An arginine on a loop of large ribosomal subunit protein uL18 is the most distinctive residue of the site examined here: the starting antibody Fv meets it with an aspartate, aromatic side chains and a backbone hydrogen bond. All structures are computed, and every statement about binding is a prediction from a modelled interface.

Target sequence: MITKIDKNKVRKKRHARVRSKISGTESRPRLNVFRSNKNIYAQIIDDVNGVTLASASNLDKDFGSAESKVDAASKVGELVAKRASEKGITSVTFDRGGYLYHGRVKALAEAARENGLEF

Starting Fv: VH: QVQLVQSGAEVKKPGSSVKVSCKASGYTSSKGAISWVRQAPGQGLEYLGIIILRFGIANYNEKFKGRVTITADKSTSTAYMELSSLRSEDTAVYYCARLIVIPGVEHPDRIVWGQGTMVTVSS VL: DVVMTQSPLSLPVTLGQPASISCRSSQSLLDSGGRNFLYWFQQRPGQSPRRLIYEVSNRDSGVPDRFSGSGSGTDFTLKISRVEAEDVGVYYCMQGYTLIRTFGQGTKLEIK

Co-folded model of the target and the binder:
């Protein structure tokens, strides 16, 4: 009998395993991505000091409009790259949050790179 | 094919300033970043700083902080590097460089360099 | 600042023979995601620099397969299996780990 897999539980387990190995520092912080059905979030995190250095989401007050979820992800990537750059941050270690590299996650990453983040 | 076209060679006196331009040719995107690197005659390469074209946000090598200003004109896809209080040690070829990000490829596929701008500082 | 140290600084090589250039960084270039941010550039006489190798061992498009890179962490090597006349020039390693990139001093490759 094939048991139906809880995709969110699998993602959380995968993310926990990745998190145990990926750590951000002040000089090379972690770019973390989180995705819900409606929204997408990016954070630049210094894990050593326990602080978020920059963040962006499609729920931010200064987030404009988007034509699709993929377009929103691209704009979040652009916005987090801008905010990171304002703090002198360009080199990051990418943490996909346990998601596969496609769709919204890929769009976010490509936009972040296009706007000066290196990972 | 993308090219970075830099302004022409300059001869300057000590204590003056120089402003070098770098324009993307055959590529109209206002996105991305331009890095500046210099090379004194017979010497190695030295990184000056980077600017994010769309936002005009620059970051500098601390060695040059206070003397180097990097700016961009979004409407012309042109970056500028200005070096003030020139010394003879600033005699060098100044390069701009850009990484071209290819959609669908996780790692950038190529780097494009400008042709270089010779700046000579002499009395 | 991350200091990049190359050796040798001058490398005379007989045509057709192998060449090897060493690069050491003052800190690890390996990020926690498993990527090493070490790059190799070639500058032929009178030309702009050209990237040969990205992330230790990956050749850029159009780079001959006689060029190979290896290493990890702080110690890296560029090898040319059989030197050709067109390989004359200066070779630089560069770290891309920090915002402000730094280069090695350069290795001048010449044909004996």
């Amino acid at each position: 009998m094939i048991t139906k897999i809880d995709k969110n539980k699998v993602r959380k387990k995968r993310h926990a395993r990745v998190r145990s190995k990926i750590s951000g520092t002040e000089s090379r912080p972690r770019l973390n991505v989180f995705r819900s059905n409606k929204n997408i979030y990016a954070q630049i995190i210094d894990d050593v000091n326990g602080v978020t250095l920059a963040s962006a989401s499609n729920l931010d007050k200064d987030f404009g409009s988007a034509e699709s979820k993929v377009d929103a992800a691209s704009k979040v990537g652009e916005l987090v790259a801008k905010r990171a750059s304002e703090k002198g941050i360009t080199s990051v270690t990418f943490d996909r949050g346990g998601y596969l590299y496609h769709g919204r996650v890929k769009a976010l990453a490509e936009a972040a790179r296009e706007n000066g983040l290196e990972f | 094919q993308v090219q970075l076209v830099q302004s022409g060679a300059e001869v300057k006196k000590p204590g003056s300033s120089v402003k070098v331009s770098c324009k993307a040719s055959g590529y109209t995107s206002s996105k991305g970043a331009i890095s500046w690197v210099r090379q004194a005659p017979g010497q190695g390469l030295e990184y000056l700083g980077i600017i994010i074209l769309r936002f005009g946000i620059a970051n500098y090598n601390e060695k040059f902080k206070g003397r180097v200003t990097i700016t961009a004109d979004k409407s012309t896809s042109t970056a500028y590097m200005e070096l003030s209080s020139l010394r003879s040690e600033d005699t060098a070829v100044y390069y701009c460089a850009r990484l071209i990000v290819i959609p669908g490829v996780e790692h950038p596929d190529r780097i494009v360099w400008g042709q270089g701008t010779m700046v000579t500082v002499s009395s | 600042d991350v200091v990049m140290t190359q050796s040798p600084l001058s490398l005379p090589v007989t045509l057709g023979q192998p060449a090897s250039i060493s690069c050491r960084s003052s800190q690890s270039l390996l990020d926690s995601g498993g990527r090493n941010f070490l790059y190799w550039f070639q500058q032929r006489p009178g030309q702009s620099p050209r990237r040969l190798i990205y992330e230790v061992s990956n050749r850029d498009s159009g780079v001959p397969d006689r060029f190979s890179g290896s290493g990890s962490g702080t110690d890296f090597t560029l090898k040319i299996s059989r030197v050709e006349a067109e390989d004359v020039g200066v070779y630089y390693c560069m770290q891309g780990y920090t915002l402000i990139r730094t280069f090695g001093q350069g290795t001048k490759l010449e044909i004996k």

Numbering is sequential along each chain, and residues without a chain label belong to the target. The light chain surrounds that arginine, R28, while the heavy chain covers the helices bearing E78 to E86 and E110 to N115. Each design is compared with its parent, the best design up to that point.

Heavy-chain F55Q with light-chain F37Q is predicted to destabilize the complex greatly. In the parent, the heavy-chain ring lies against E78, K82 and N115, and the light-chain ring against R28. Lost aromatic packing is a plausible cause, but the variant has no reliable model and the mutations cannot be separated.

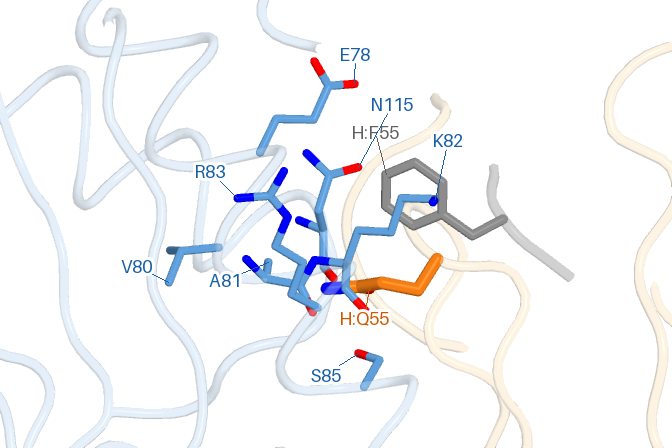
Heavy-chain F55Q laid onto the parent's pose near E78, K82 and N115, with the old side chain gray, the new one orange and target residues blue. Each close-up shows one of several predicted models, with close polar atoms joined by dashes; the text counts only contacts that most of the models share.

Light-chain S32R sends computed binding sharply down. The serine touches I22 and hydrogen-bonds to the S23 backbone. Arginine may be too long for this close approach, although its placement is uncertain.

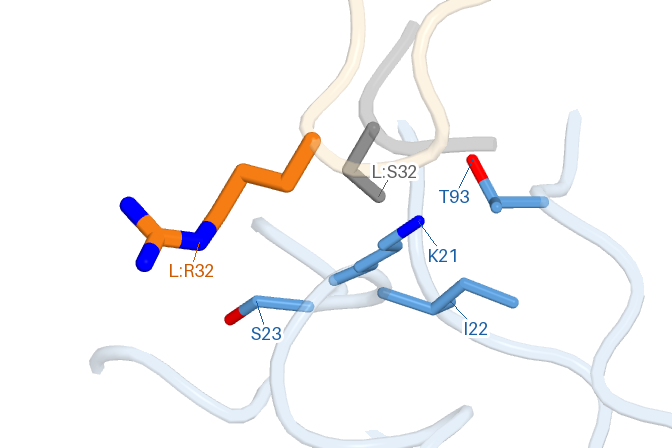
Light-chain S32R beside K21, I22 and S23.

With heavy-chain G32Y and light-chain R35Q, computed binding again falls steeply. The parent's glycine makes a backbone-to-backbone hydrogen bond with E114, and its arginine rests on F119 and bonds to that residue's backbone. No dependable structure shows which mutation matters.

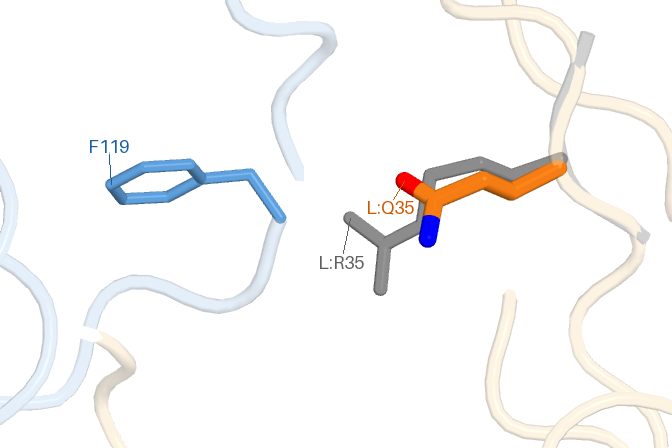
Light-chain R35Q laid onto the parent's pose near F119.

Light-chain R35N alone is predicted to destabilize the complex severely, leaving its geometry unresolved. Asparagine removes a positive charge close to R113, but any relief from repulsion is apparently outweighed, perhaps by the loss of arginine's reach.

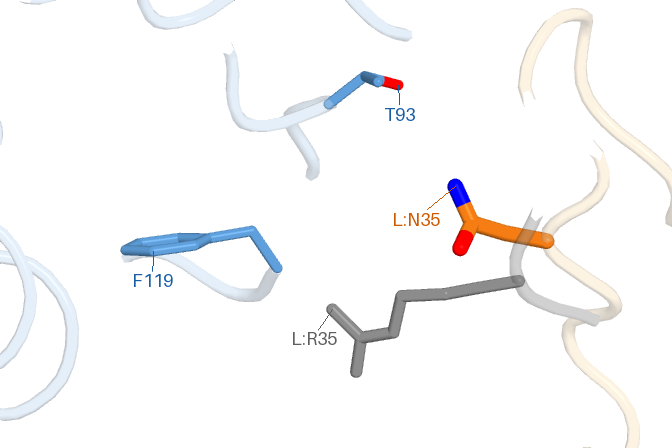
Light-chain R35N laid onto the parent's pose near T93 and F119.

Combining heavy-chain G32V and I57F lowers computed binding greatly. A branched valine could crowd the backbone bond to E114, and phenylalanine could overfill the isoleucine's place against S85 and E86. Without a trustworthy model, both remain conjectures.

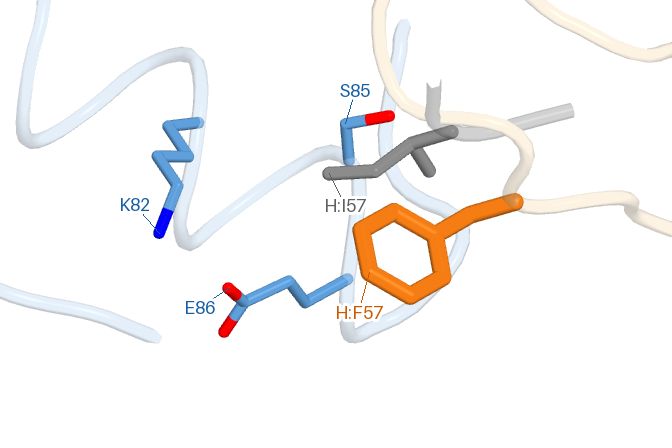
Heavy-chain I57F beside K82, S85 and E86.

Heavy-chain F55Y is predicted to be strongly destabilizing. Only a hydroxyl is added to the ring that meets E78, K82 and N115. The variant cannot be placed reliably, but the result suggests a snug site with little room for an extra polar group.

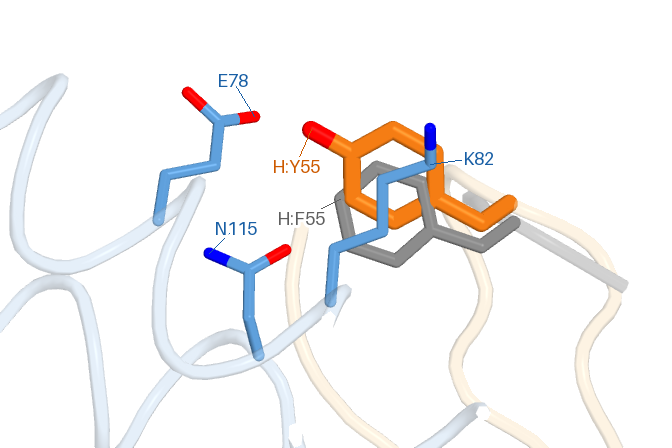
Heavy-chain F55Y among E78, K82 and N115.

When light-chain R35N is paired with light-chain Y97L, computed binding goes down. Leucine replaces a tyrosine that lies against R28 and bonds to it through the backbone. The penalty is milder than for the asparagine alone, but the structure is too uncertain to say why.

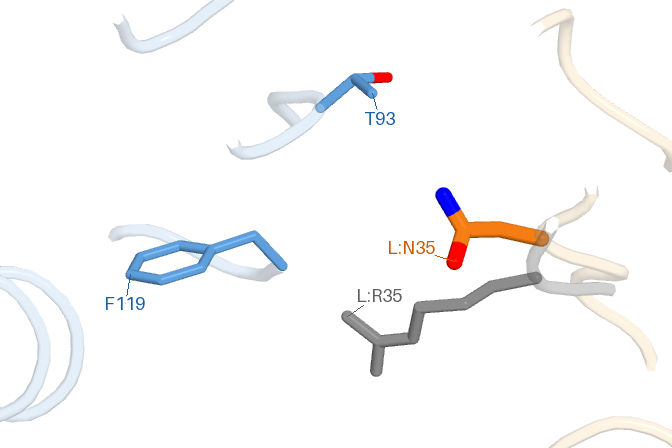
Light-chain R35N from the paired mutations, laid onto the parent's pose near T93 and F119.

Heavy-chain G32K with light-chain D31Y and Y97W produces a large fall in computed binding. The design adds bulk beside E114, enlarges the ring next to R28, and removes an aspartate that pairs with R28 and hydrogen-bonds to T93. No settled model apportions the loss.

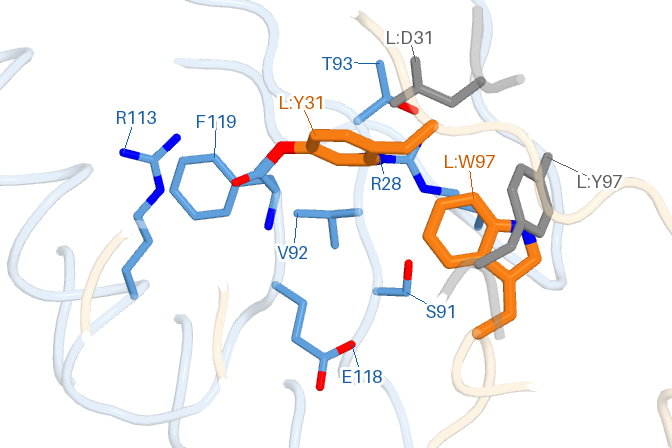
Light-chain D31Y and Y97W near R28, S91 and T93.

Light-chain D31Y, G33N and Y97S together leave computed binding about the same. The salt bridge to R28 disappears, but the new tyrosine covers S23, G24, T25 and R28 and hydrogen-bonds to T25. The asparagine bonds to K21 and T93, while the serine's backbone bonds to S27 in place of R28. These contacts may offset those lost, and the starting design remains the parent.

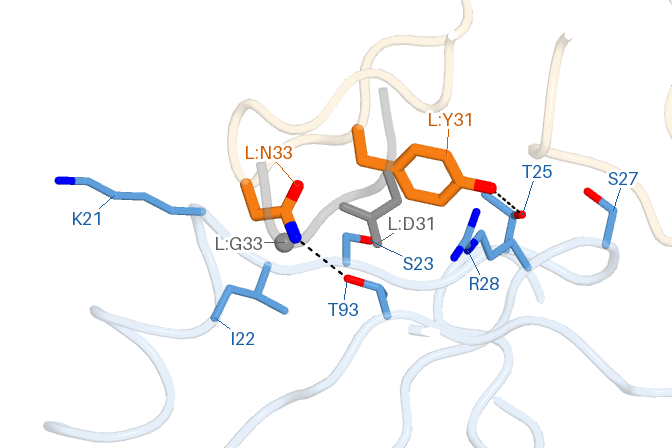
Light-chain D31Y and G33N near K21, T25, R28 and T93, with the parent laid onto the new pose.

Light-chain L99S is predicted to stabilize the complex greatly. Leucine merely rests against T90, whereas serine keeps that contact and hydrogen-bonds to T90 and to the backbones of T90 and S91. This loop appears to favor a partner for its exposed polar groups. Elsewhere, light-chain T98 bonds to S91, heavy-chain N59 bonds to the S85 backbone and heavy-chain L99 meets E118, while light-chain R35 leaves both F119 and the like-charged R113. This design becomes the parent.

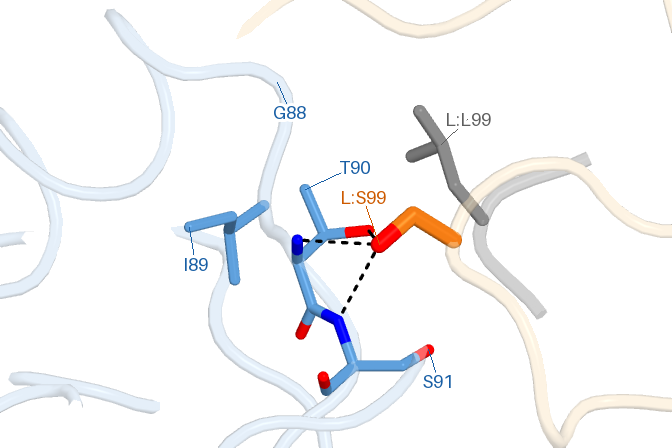
Light-chain L99S beside I89, T90 and S91.

Heavy-chain R54Y with light-chain Y97W and T98K brings computed binding down. Tryptophan preserves the contacts with R28, but the new tyrosine gives up a salt bridge to E78, and the lysine loses a backbone bond to S91. A new pairing of heavy-chain K31 with E78 seems insufficient to compensate.

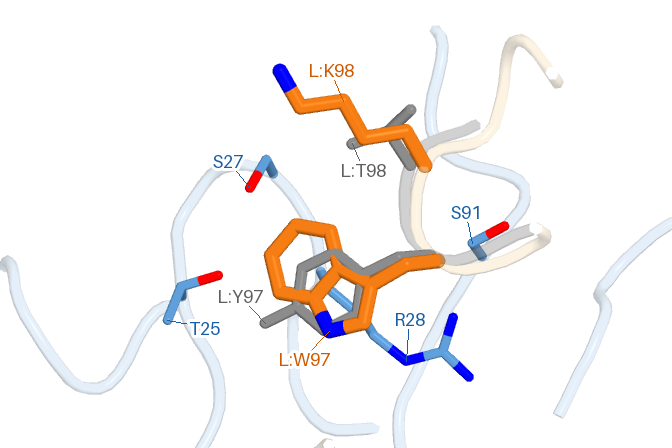
Light-chain Y97W and T98K near S27, R28 and S91.

Heavy-chain G32L and G104A with light-chain D31G are predicted to destabilize the complex greatly. The heavy-chain positions lose their backbone bonds to E114 and E110, and the light-chain position loses its hold on R28 and T93. Nearby heavy-chain packing against R113 and N115 also lapses. Crowding of the helix, loss of the aspartate, or both could be responsible.

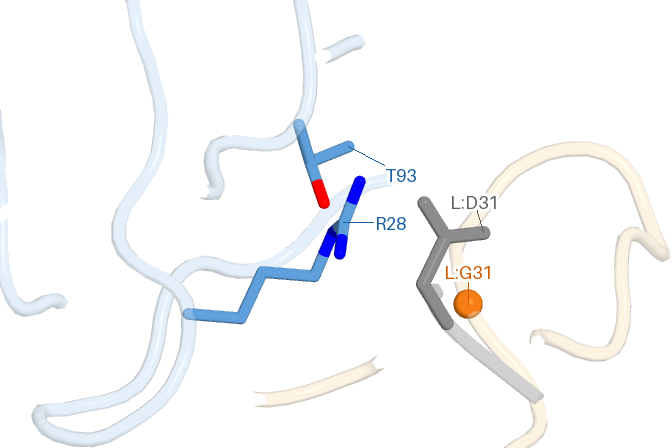
Light-chain D31G beside R28 and T93.

Heavy-chain G104D leaves predicted stability essentially unchanged and is not retained. The backbone bond to E110 survives, so glycine is not required for it. The carboxylate pairs with K106 but also approaches the acidic E110, and attraction and repulsion may cancel.

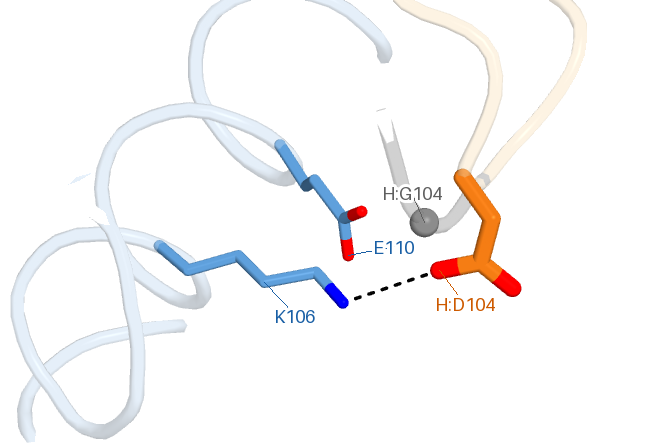
Heavy-chain G104D near K106 and E110.

Computed binding also holds level with heavy-chain V101K, and the parent stays. Valine lies against R113, whereas lysine only grazes it, and heavy-chain contacts with N115 and E118 are lost. The contacts do not explain why this costs so little.

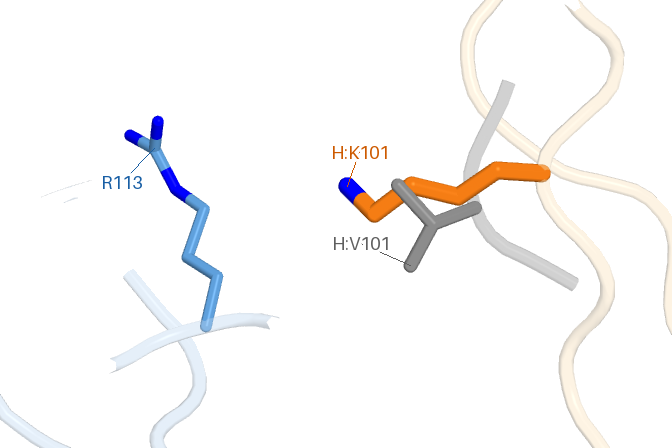
Heavy-chain V101K beside R113, with the parent laid onto the new pose.

With heavy-chain P103L and P108G, computed binding goes up. Both prolines make only marginal contact in the parent. Leucine now lies along E110 and E114, and the glycine backbone hydrogen-bonds to R113. Removing the proline rings may let CDR-H3 settle against the helix, although neither mutation is tested alone. Both are carried forward.

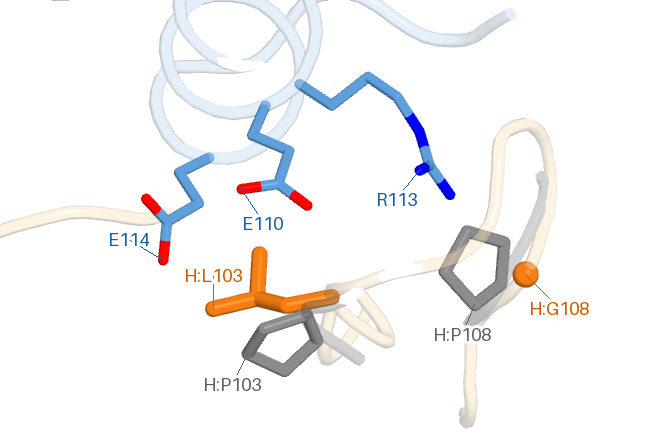
Heavy-chain P103L and P108G near E110, R113 and E114.

Light-chain F37Q by itself is predicted to be neutral, so the parent is kept. Glutamine contacts R28 as the ring did, and light-chain G96 gains a backbone bond to S91 as light-chain D31 releases T93. This hints that heavy-chain F55Q caused the loss in the first design, though the parents differ.

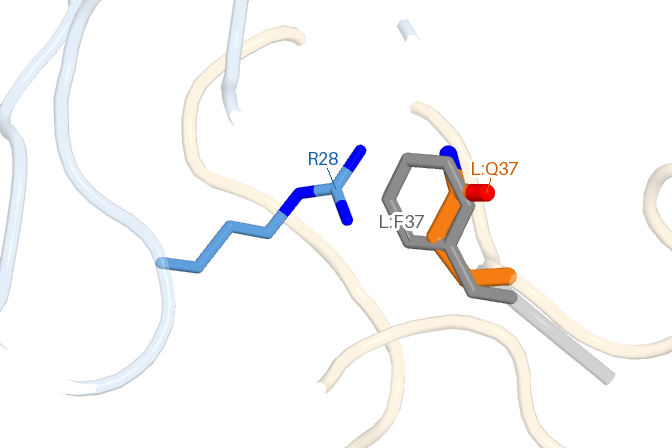
Light-chain F37Q beside R28.

Light-chain F37Q, V56A and S99H together are predicted to stabilize the complex, and all are kept. Histidine retains the serine's bonds to the T90 and S91 backbones, adds bonds to those of E26 and S27, and nestles among S27, P29, I89 and S91. The glutamine still meets R28, while light-chain position 56 makes no lasting target contact before or after. Heavy-chain H107 takes over a backbone bond to R113 from heavy-chain E106. Histidine's bridging of two target loops is a plausible explanation, but no design isolates it.

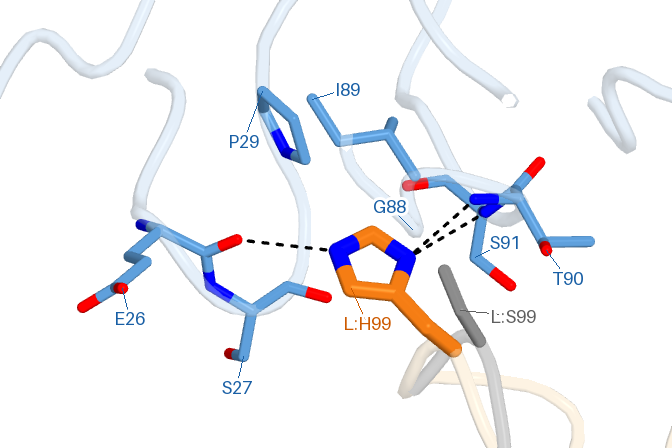
Light-chain S99H among E26, S27, P29, T90 and S91.

This last design is the best overall, with computed binding far above that of the start. Relative to the start, it carries heavy-chain P103L and P108G and light-chain F37Q, V56A and L99H.

Final Fv: VH: QVQLVQSGAEVKKPGSSVKVSCKASGYTSSKGAISWVRQAPGQGLEYLGIIILRFGIANYNEKFKGRVTITADKSTSTAYMELSSLRSEDTAVYYCARLIVILGVEHGDRIVWGQGTMVTVSS VL: DVVMTQSPLSLPVTLGQPASISCRSSQSLLDSGGRNQLYWFQQRPGQSPRRLIYEASNRDSGVPDRFSGSGSGTDFTLKISRVEAEDVGVYYCMQGYTHIRTFGQGTKLEIK

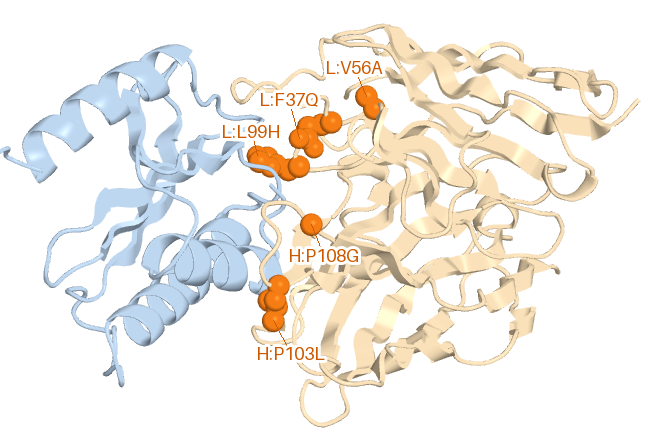
The final complex, with the target pale blue, the binder pale orange and side chains that differ from the start as orange spheres.

The predictions favor a binder that hydrogen-bonds to this target's exposed loop backbones while fitting closely against its helices. The clearest preference is at light-chain position 99, where a polar serine or histidine engages T90 and S91. Around R28, light-chain D31 supplies a negative charge and light-chain Y97 a ring, although a compensated replacement is tolerated, and light-chain position 37 accepts phenylalanine or glutamine. Along E110 to E114, the models favor heavy-chain leucine at 103 together with glycine at 108 over the two prolines. On the other helix, they support keeping the plain aromatic ring of heavy-chain F55 and, less certainly, the positive charge of heavy-chain R54 opposite E78.

The predictions disfavor tyrosine at heavy-chain 55, arginine in place of the small light-chain S32, and shorter amides in place of light-chain R35, even though that arginine's contact with F119 is dispensable. Heavy-chain G32 is also best left as glycine: every design that enlarges it has much lower computed binding, although each carries other mutations as well.